# Mutating a minibinder against an archaeal OB domain-containing protein

The target is an OB domain-containing protein from Archaea.

Target sequence: MINEYNLPYKDKYIKDLKKEDVKVAISGIIIHKEEDKLVIDDGSGNILVTLSANVGVNSFVKLYGNLLPYEEKFEIHGHFVKNLDNVDKQLYKKAMDVIINSV

Starting binder: SEEKEEEGKEIFEFAIKNLESLKEFKEELKKSNISEEIAKEILESFKKELEEMLEKFLKLLSPKYKPEAEKIIKKAVKQ

The predicted pose of the binder on its target:
């Protein structure tokens, strides 16, 4: 069988997450933080992430993890979070739009 | 449009900057508590994303910049 183009993590908007998605990369702002929990808002939604990380509320980040179904929603088991505060948020979101919705 | 070309140039430059610093990102991943296999997968995913940015936004640049841009991409990707 011909394998589709296979990247380890797939860039996704939270609103477009599906059960078939396994490894995902989400870019957004941390709107809530606890010791081992983060909530990330990417403008399309928000999602709970289980990860202990040294990032602050209001930081712009890229989160890598495994998508987990939970009740009628999704959560993420976080693997790593990259701080993107040195990046222009609006420009990065436009770039992500092009990559995700490329025609 | 002139506005879309300017955005394309800015995104292209962002991708180049981050490809040139992939070595620093690799070291950041090594300091985390994730396995070497997961760290490798994350690095490859980020690199591929940046390469896609370069490829897609190169098409928005004027053709006169393509030879120079392709040299920069090849140099940046070899890291």
């Amino acid at each position: 069988m011909i394998n589709e183009y296979n990247l380890p993590y797939k860039d996704k908007y939270i609103k477009d997450l599906k059960k078939e998605d396994v490894k995902v990369a989400i870019s957004g702002i941390i709107i809530h933080k606890e010791e081992d929990k983060l909530v990330i808002d990417d403008g399309s939604g928000n999602i709970l992430v289980t990860l202990s990380a040294n990032v602050g509320v209001n930081s712009f980040v890229k989160l890598y993890g495994n998508l987990l179904p939970y009740e009628e929603k999704f959560e993420i088991h976080g693997h790593f979070v990259k701080n993107l505060d040195n990046v222009d948020k609006q420009l990065y979101k436009k770039a992500m739009d092009v990559i995700i919705n490329s025609v | 449009s002139e506005e879309k070309e300017e955005e394309g140039k800015e995104i292209f430059e962002f991708a180049i900057k981050n490809l040139e610093s992939l070595k620093e990102f690799k070291e950041e991943l090594k300091k985390s508590n994730i396995s070497e296999e997961i760290a490798k997968e994350i690095l490859e995913s980020f690199k591929k994303e940046l390469e896609e940015m370069l490829e897609k936004f190169l098409k928005l640049l004027s053709p006169k910049y393509k030879p120079e841009a392709e040299k920069i991409i090849k140099k940046a990707v070899k890291q």

Every structure and outcome here comes from a computer prediction of the interface, not from measurement.

## Round 1

Problem: What happens when the binder's second helix takes Phe46→Ile?

Solution: The variant is predicted to bind more weakly, so the starting design remains the reference, the best design so far. Phe46 rests against target Lys82, whereas isoleucine touches target Tyr64 instead. A flat ring may cover the lysine's long hydrocarbon stem better than a branched side chain can.

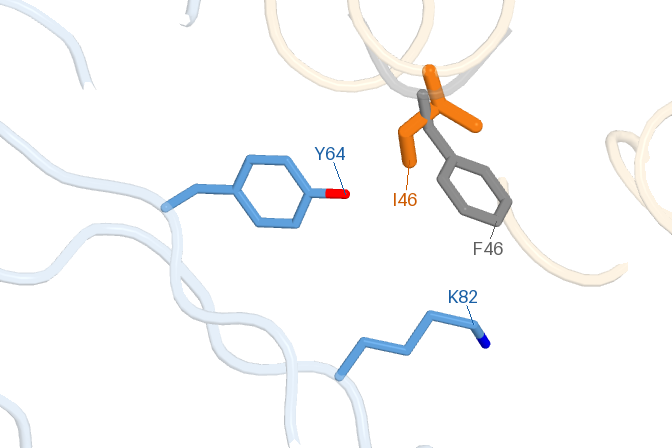
Phe46→Ile, with the old side chain in gray, the new one in orange, and target Tyr64 and Lys82 in blue. Throughout, dashed lines are the polar contacts of just the one model drawn; the text counts only contacts that most of the models share.

## Round 2

Problem: How does the binder fare with Ser45→Trp, also in helix 2?

Solution: This is computed to be strongly unfavorable. Ser45 sits against target Tyr9 and hydrogen-bonds to its backbone; with tryptophan, the binder cannot be placed reliably. The large ring probably does not fit where a small hydroxyl approaches so closely.

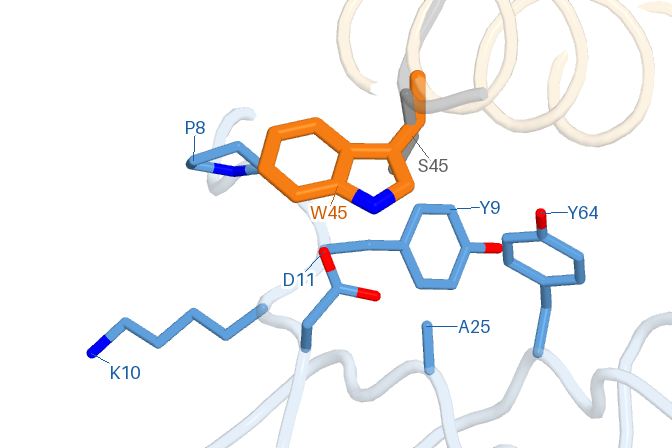
Ser45→Trp near target Pro8, Tyr9, Lys10 and Asp11.

## Round 3

Problem: What do Lys48→Tyr and Glu49→Phe do together in the binder's second helix?

Solution: The pair is predicted to be beneficial and enters the reference. Tyr48 keeps the lysine's contact with target Leu7 but gives up its packing and hydrogen bond with target Tyr5.

Glu49 has a salt bridge to target Lys62 and a hydrogen bond to target Tyr92, yet lies near the like-charged target Asp11. Phenylalanine trades these for packing against the target's Asp11, Tyr92 and Ile99, and retains the contact with Met96. Covering a largely nonpolar patch without charge repulsion plausibly helps, although this round cannot separate the two mutations.

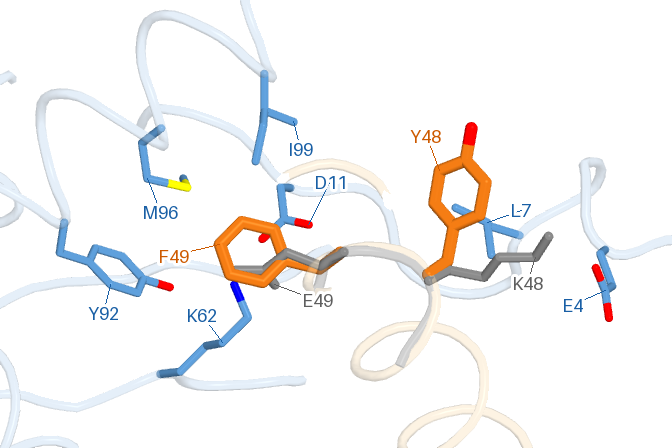
Lys48→Tyr and Glu49→Phe with target Leu7, Asp11, Lys62, Tyr92, Met96 and Ile99.

## Round 4

Problem: What follows from Leu29→Met in the binder's first helix?

Solution: The design is predicted to bind more tightly and becomes the reference. Both side chains lie against target Phe80, and no new contact explains the gain. Flexible methionine may simply settle more comfortably on the ring.

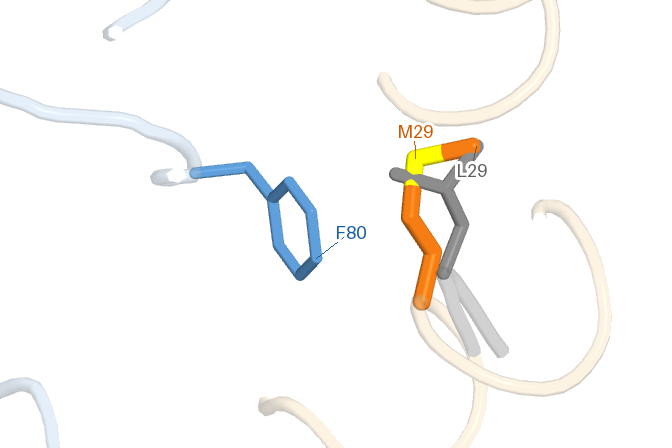
Leu29→Met beside target Phe80.

## Round 5

Problem: How does the binder respond to Glu28→Lys in helix 1 combined with Met53→Gln in helix 2?

Solution: The combination is predicted to be highly deleterious, and no trustworthy complex emerges. In the reference, Glu28 touches target Phe80, while Met53 meets the target's Tyr92, Ala95 and Ile99. A polar amide may suit that nonpolar surface poorly, and Lys28 might repel target Lys82. Either mutation, or both, could be responsible.

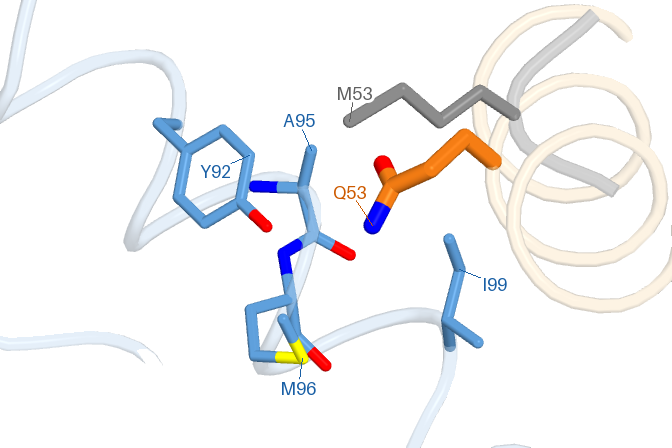
Met53→Gln, overlaid on the earlier design's pose, with target Tyr92, Ala95, Met96 and Ile99.

## Round 6

Problem: What if Phe49→Glu restores the binder's original residue at this helix 2 position?

Solution: Weaker binding is predicted, so Phe49 stays. Glutamate recovers the salt bridge with target Lys62, but puts negative charge beside target Asp11 and loses the packing on the target's Tyr92, Met96 and Ile99. Made alone, this mutation supports a contribution from Phe49 in round 3.

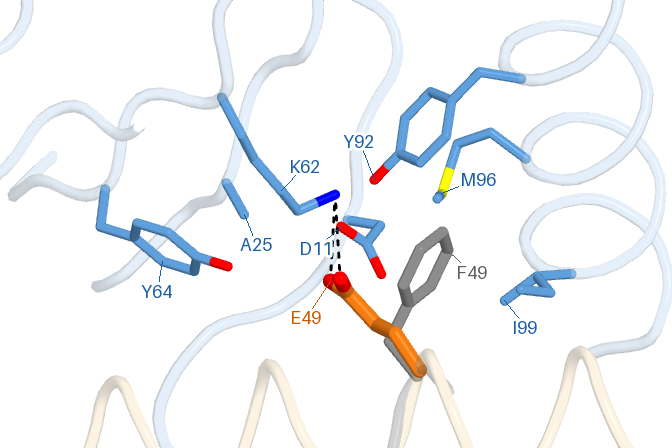
Phe49→Glu among target Asp11, Lys62, Tyr92, Met96 and Ile99.

## Round 7

Problem: What is the effect on the binder of Phe14→Met in helix 1 plus Phe49→Ile in helix 2?

Solution: Together they are predicted to be neutral, and the reference keeps both phenylalanines. Met14 preserves contacts with target Val87 and Tyr92 and adds Leu91. Ile49 still reaches target Asp11, Met96 and Ile99, though not Tyr92. Other nonpolar side chains seem able to serve here, but a gain at one position could mask a loss at the other.

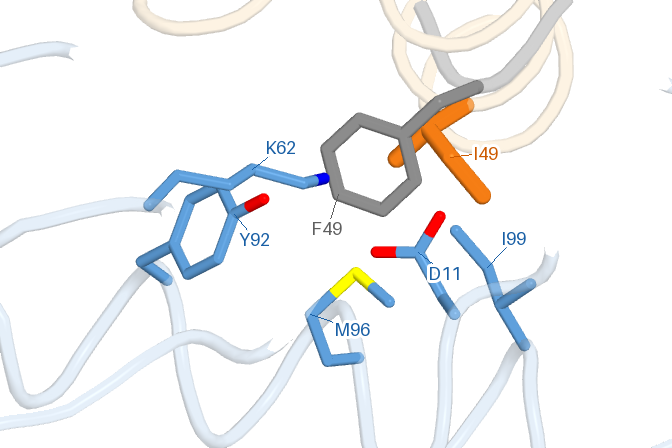
Phe49→Ile with target Asp11, Tyr92, Met96 and Ile99.

## Round 8

Problem: What does Ile34→Val do in the loop between the binder's helices?

Solution: It is computed to be favorable and is carried forward. Isoleucine touches target His79 and Phe80; valine, one carbon smaller, touches only Phe80. The contacts do not explain the improvement, though the loop may accommodate the smaller residue more easily.

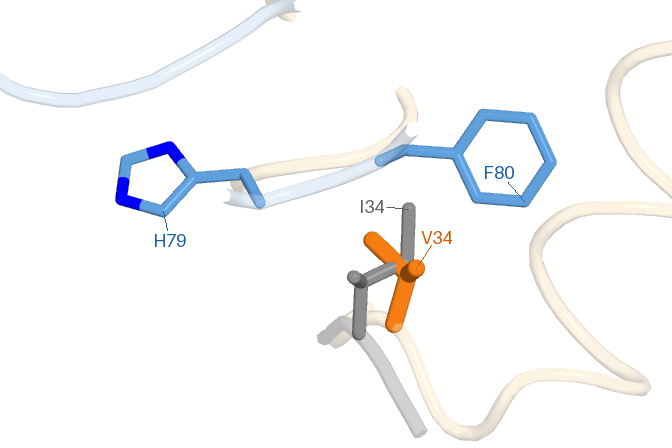
Ile34→Val next to target His79 and Phe80.

## Round 9

Problem: How does Glu28→Asp in the binder's first helix compare with the reference?

Solution: The variant is predicted to bind more weakly and is dropped. Glutamate lies along target Phe80, which aspartate only grazes. Since the charge is unchanged, the missing methylene group, and the reach it provides, is the likely cause.

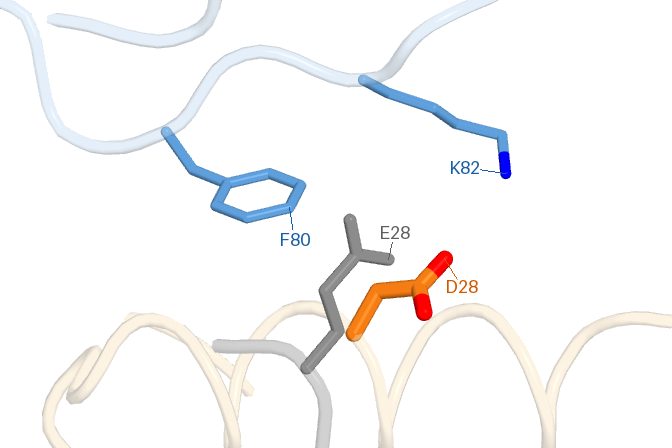
Glu28→Asp near target Phe80 and Lys82.

## Round 10

Problem: With Val34 now in the binder, what does Phe49→Glu do?

Solution: Once again it is predicted to be deleterious. Glutamate pairs with target Lys62 and this time holds on to target Met96, but it loses the target's Tyr92 and Ile99 and sits near the negative Asp11. The salt bridge apparently cannot repay those costs.

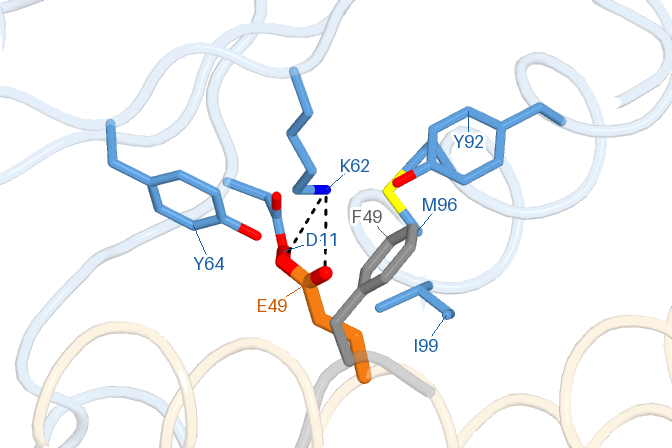
Phe49→Glu with target Asp11, Lys62, Tyr64, Tyr92, Met96 and Ile99.

## Round 11

Problem: What comes of Tyr48→Thr in the binder's second helix?

Solution: The mutation is computed to be unfavorable. In the current reference, Tyr48 leans on target Glu4 and Leu7, while threonine finds no consistent partner. It is probably too short to reach the target's N-terminal segment.

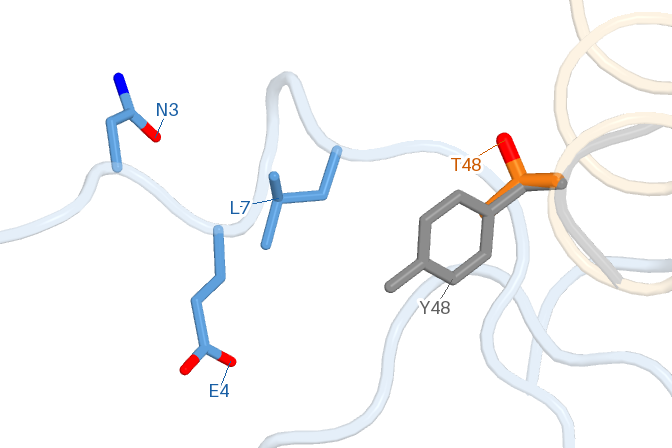
Tyr48→Thr opposite target Asn3, Glu4 and Leu7.

## Round 12

Problem: What happens with Ser32→Gln, near the end of the binder's first helix?

Solution: Binding is predicted to weaken. Like serine, glutamine touches target Phe80, and it adds a hydrogen bond to the backbone of target Val81, so local contacts do not explain the result. Elsewhere, binder Glu7 and Phe14 lose touch with target Leu91 and Leu84, respectively, suggesting that the longer side chain shifts the fit.

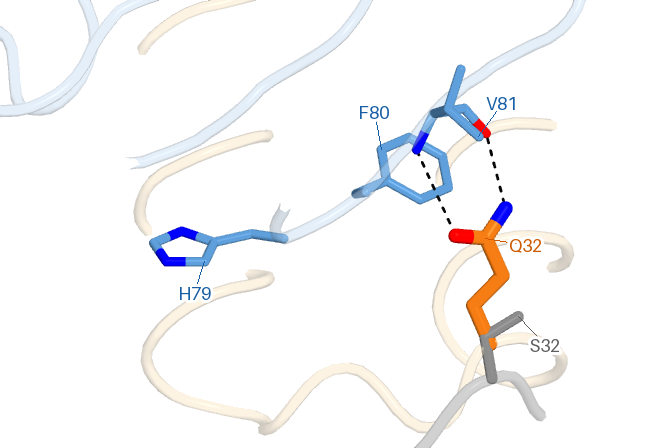
Ser32→Gln beside target His79, Phe80 and Val81.

## Round 13

Problem: How does Phe14→Leu in helix 1 affect the binder?

Solution: A deleterious effect is predicted. Phe14 spans target Leu84, Val87 and Tyr92; leucine keeps only Val87 of these and picks up Leu91. Leucine may lack the reach to bridge Val87 and Tyr92, which both phenylalanine and the methionine of round 7 manage.

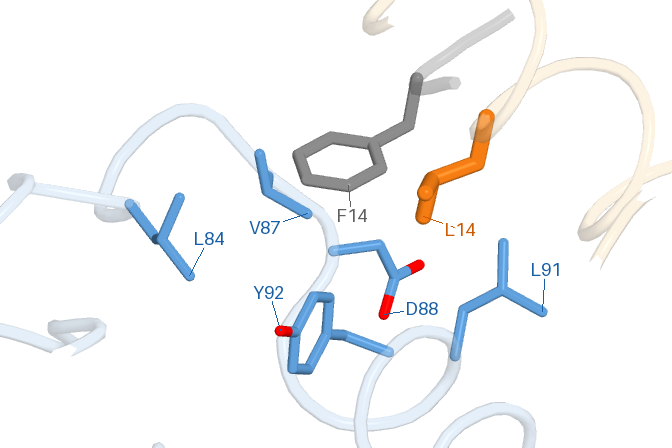
Phe14→Leu among target Leu84, Val87, Leu91 and Tyr92.

## Round 14

Problem: What results from Phe46→Leu in the binder's second helix?

Solution: This design is predicted to bind far more weakly. The reference's ring lies against target Lys62 and Lys82, whereas leucine merely brushes target Lys62 and Tyr64. As in round 1, being hydrophobic seems insufficient without the ring's shape and reach.

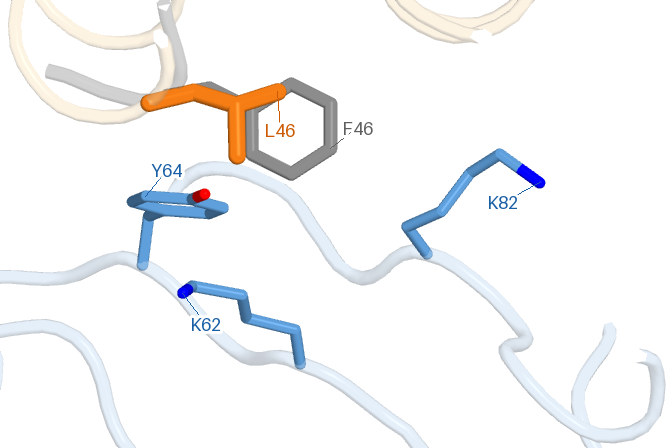
Phe46→Leu with target Lys62, Tyr64 and Lys82.

## Round 15

Problem: What if the binder's first helix carries Met29→Arg?

Solution: The computed effect is strongly unfavorable. Methionine rests on target Phe80, but arginine makes no lasting contact with the target. Its charged tip is probably costly to bury in a spot that both nonpolar residues, leucine and methionine, can fill.

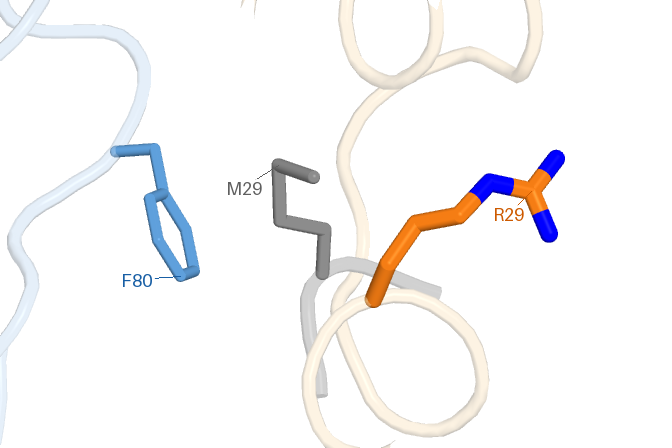
Met29→Arg near target Phe80.

## Round 16

Problem: What do Asn18→Glu and Glu28→Asp, both in the binder's first helix, do together?

Solution: They are predicted to be neutral, and neither is kept. Asn18 scarcely meets target Lys82, whereas Glu18 forms a salt bridge with it and a hydrogen bond with target Asn86. Asp28 again hardly reaches target Phe80. Because Glu28→Asp alone is unfavorable against the same reference, Glu18 appears to compensate.

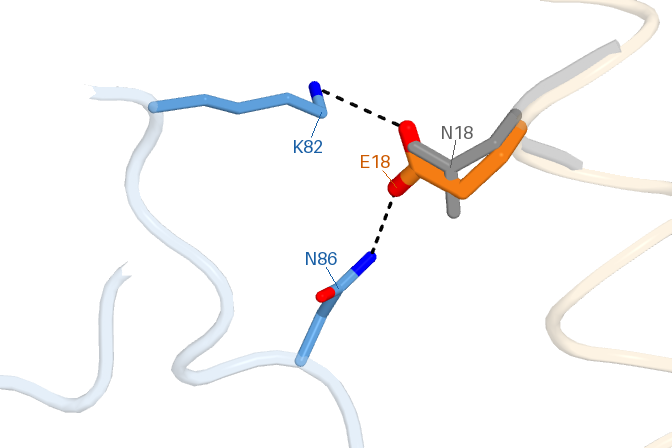
Asn18→Glu with target Lys82 and Asn86.

## Round 17

Problem: How does the binder fare with Phe46→Ser in helix 2?

Solution: It is predicted to bind more weakly. Serine gives up the packing against target Lys62 and Lys82 and only skims target Tyr64. This fits a preference for the ring, though the contacts leave unclear why serine costs less than leucine.

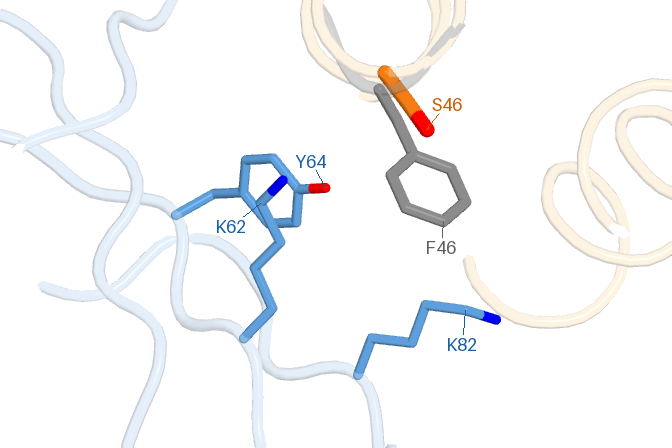
Phe46→Ser near target Lys62, Tyr64 and Lys82.

## Round 18

Problem: What happens when Phe14→Leu and Glu28→Asp are combined in the binder's first helix?

Solution: The pair is predicted to be highly deleterious. Leu14 touches target Leu91 and Tyr92 but loses Leu84 and Val87. Asp28 now reaches target Phe80 and forms a salt bridge with target Lys82, yet binder Phe46 loses that lysine and binder Met53 loses target Tyr92. Each mutation is unfavorable alone, and their costs seem to accumulate.

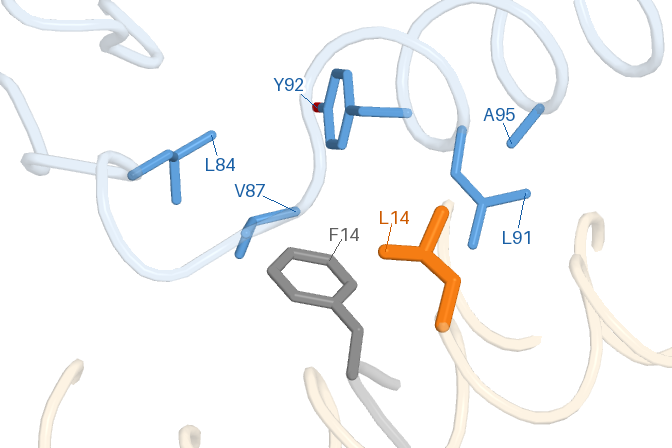
Phe14→Leu with target Leu84, Val87, Leu91, Tyr92 and Ala95.

## The final design

The best design is the reference from round 8, carrying Leu29→Met, Ile34→Val, Lys48→Tyr and Glu49→Phe. It is predicted to bind far more tightly than the starting binder, and its interface is modelled with confidence.

Final sequence: SEEKEEEGKEIFEFAIKNLESLKEFKEEMKKSNVSEEIAKEILESFKYFLEEMLEKFLKLLSPKYKPEAEKIIKKAVKQ

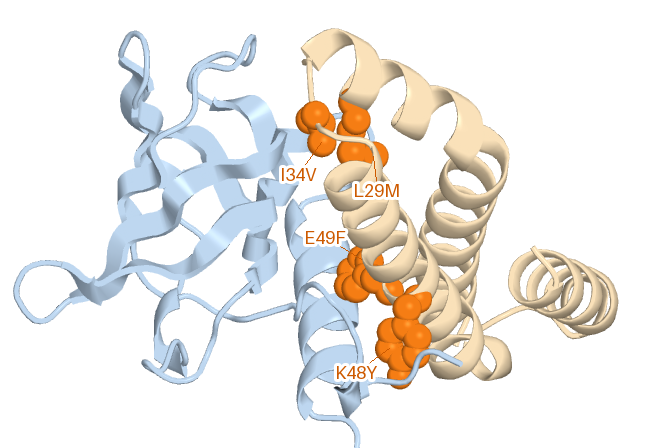
The final complex, with the target in pale blue, the binder in pale orange and the mutated side chains as orange spheres.

## What this target wants from a binder

The predictions favor nonpolar cover for the target's C-terminal helix and the loop before it, supplied by binder Phe14, Phe49 and Met53. Methionine at 14 and isoleucine at 49 are tolerated as a pair. Leucine at 14 is disfavored, as is glutamate at 49, beside target Asp11.

Around target Phe80, the preferred binder residues are methionine at 29, valine at 34, a small serine at 32 and glutamate rather than aspartate at 28. Arginine at 29 is strongly disfavored, as is the combination of Lys28 and Gln53.

Along the binder's second helix, the predictions favor phenylalanine at 46, against target Lys62 and Lys82, and tyrosine at 48, against target Glu4 and Leu7. Position 45 suits serine, which hydrogen-bonds to the backbone of target Tyr9, far better than bulky tryptophan.

An added polar contact may help, as binder Glu18 suggests, but the predictions weigh against gaining a salt bridge or hydrogen bond at the expense of well-fitted packing.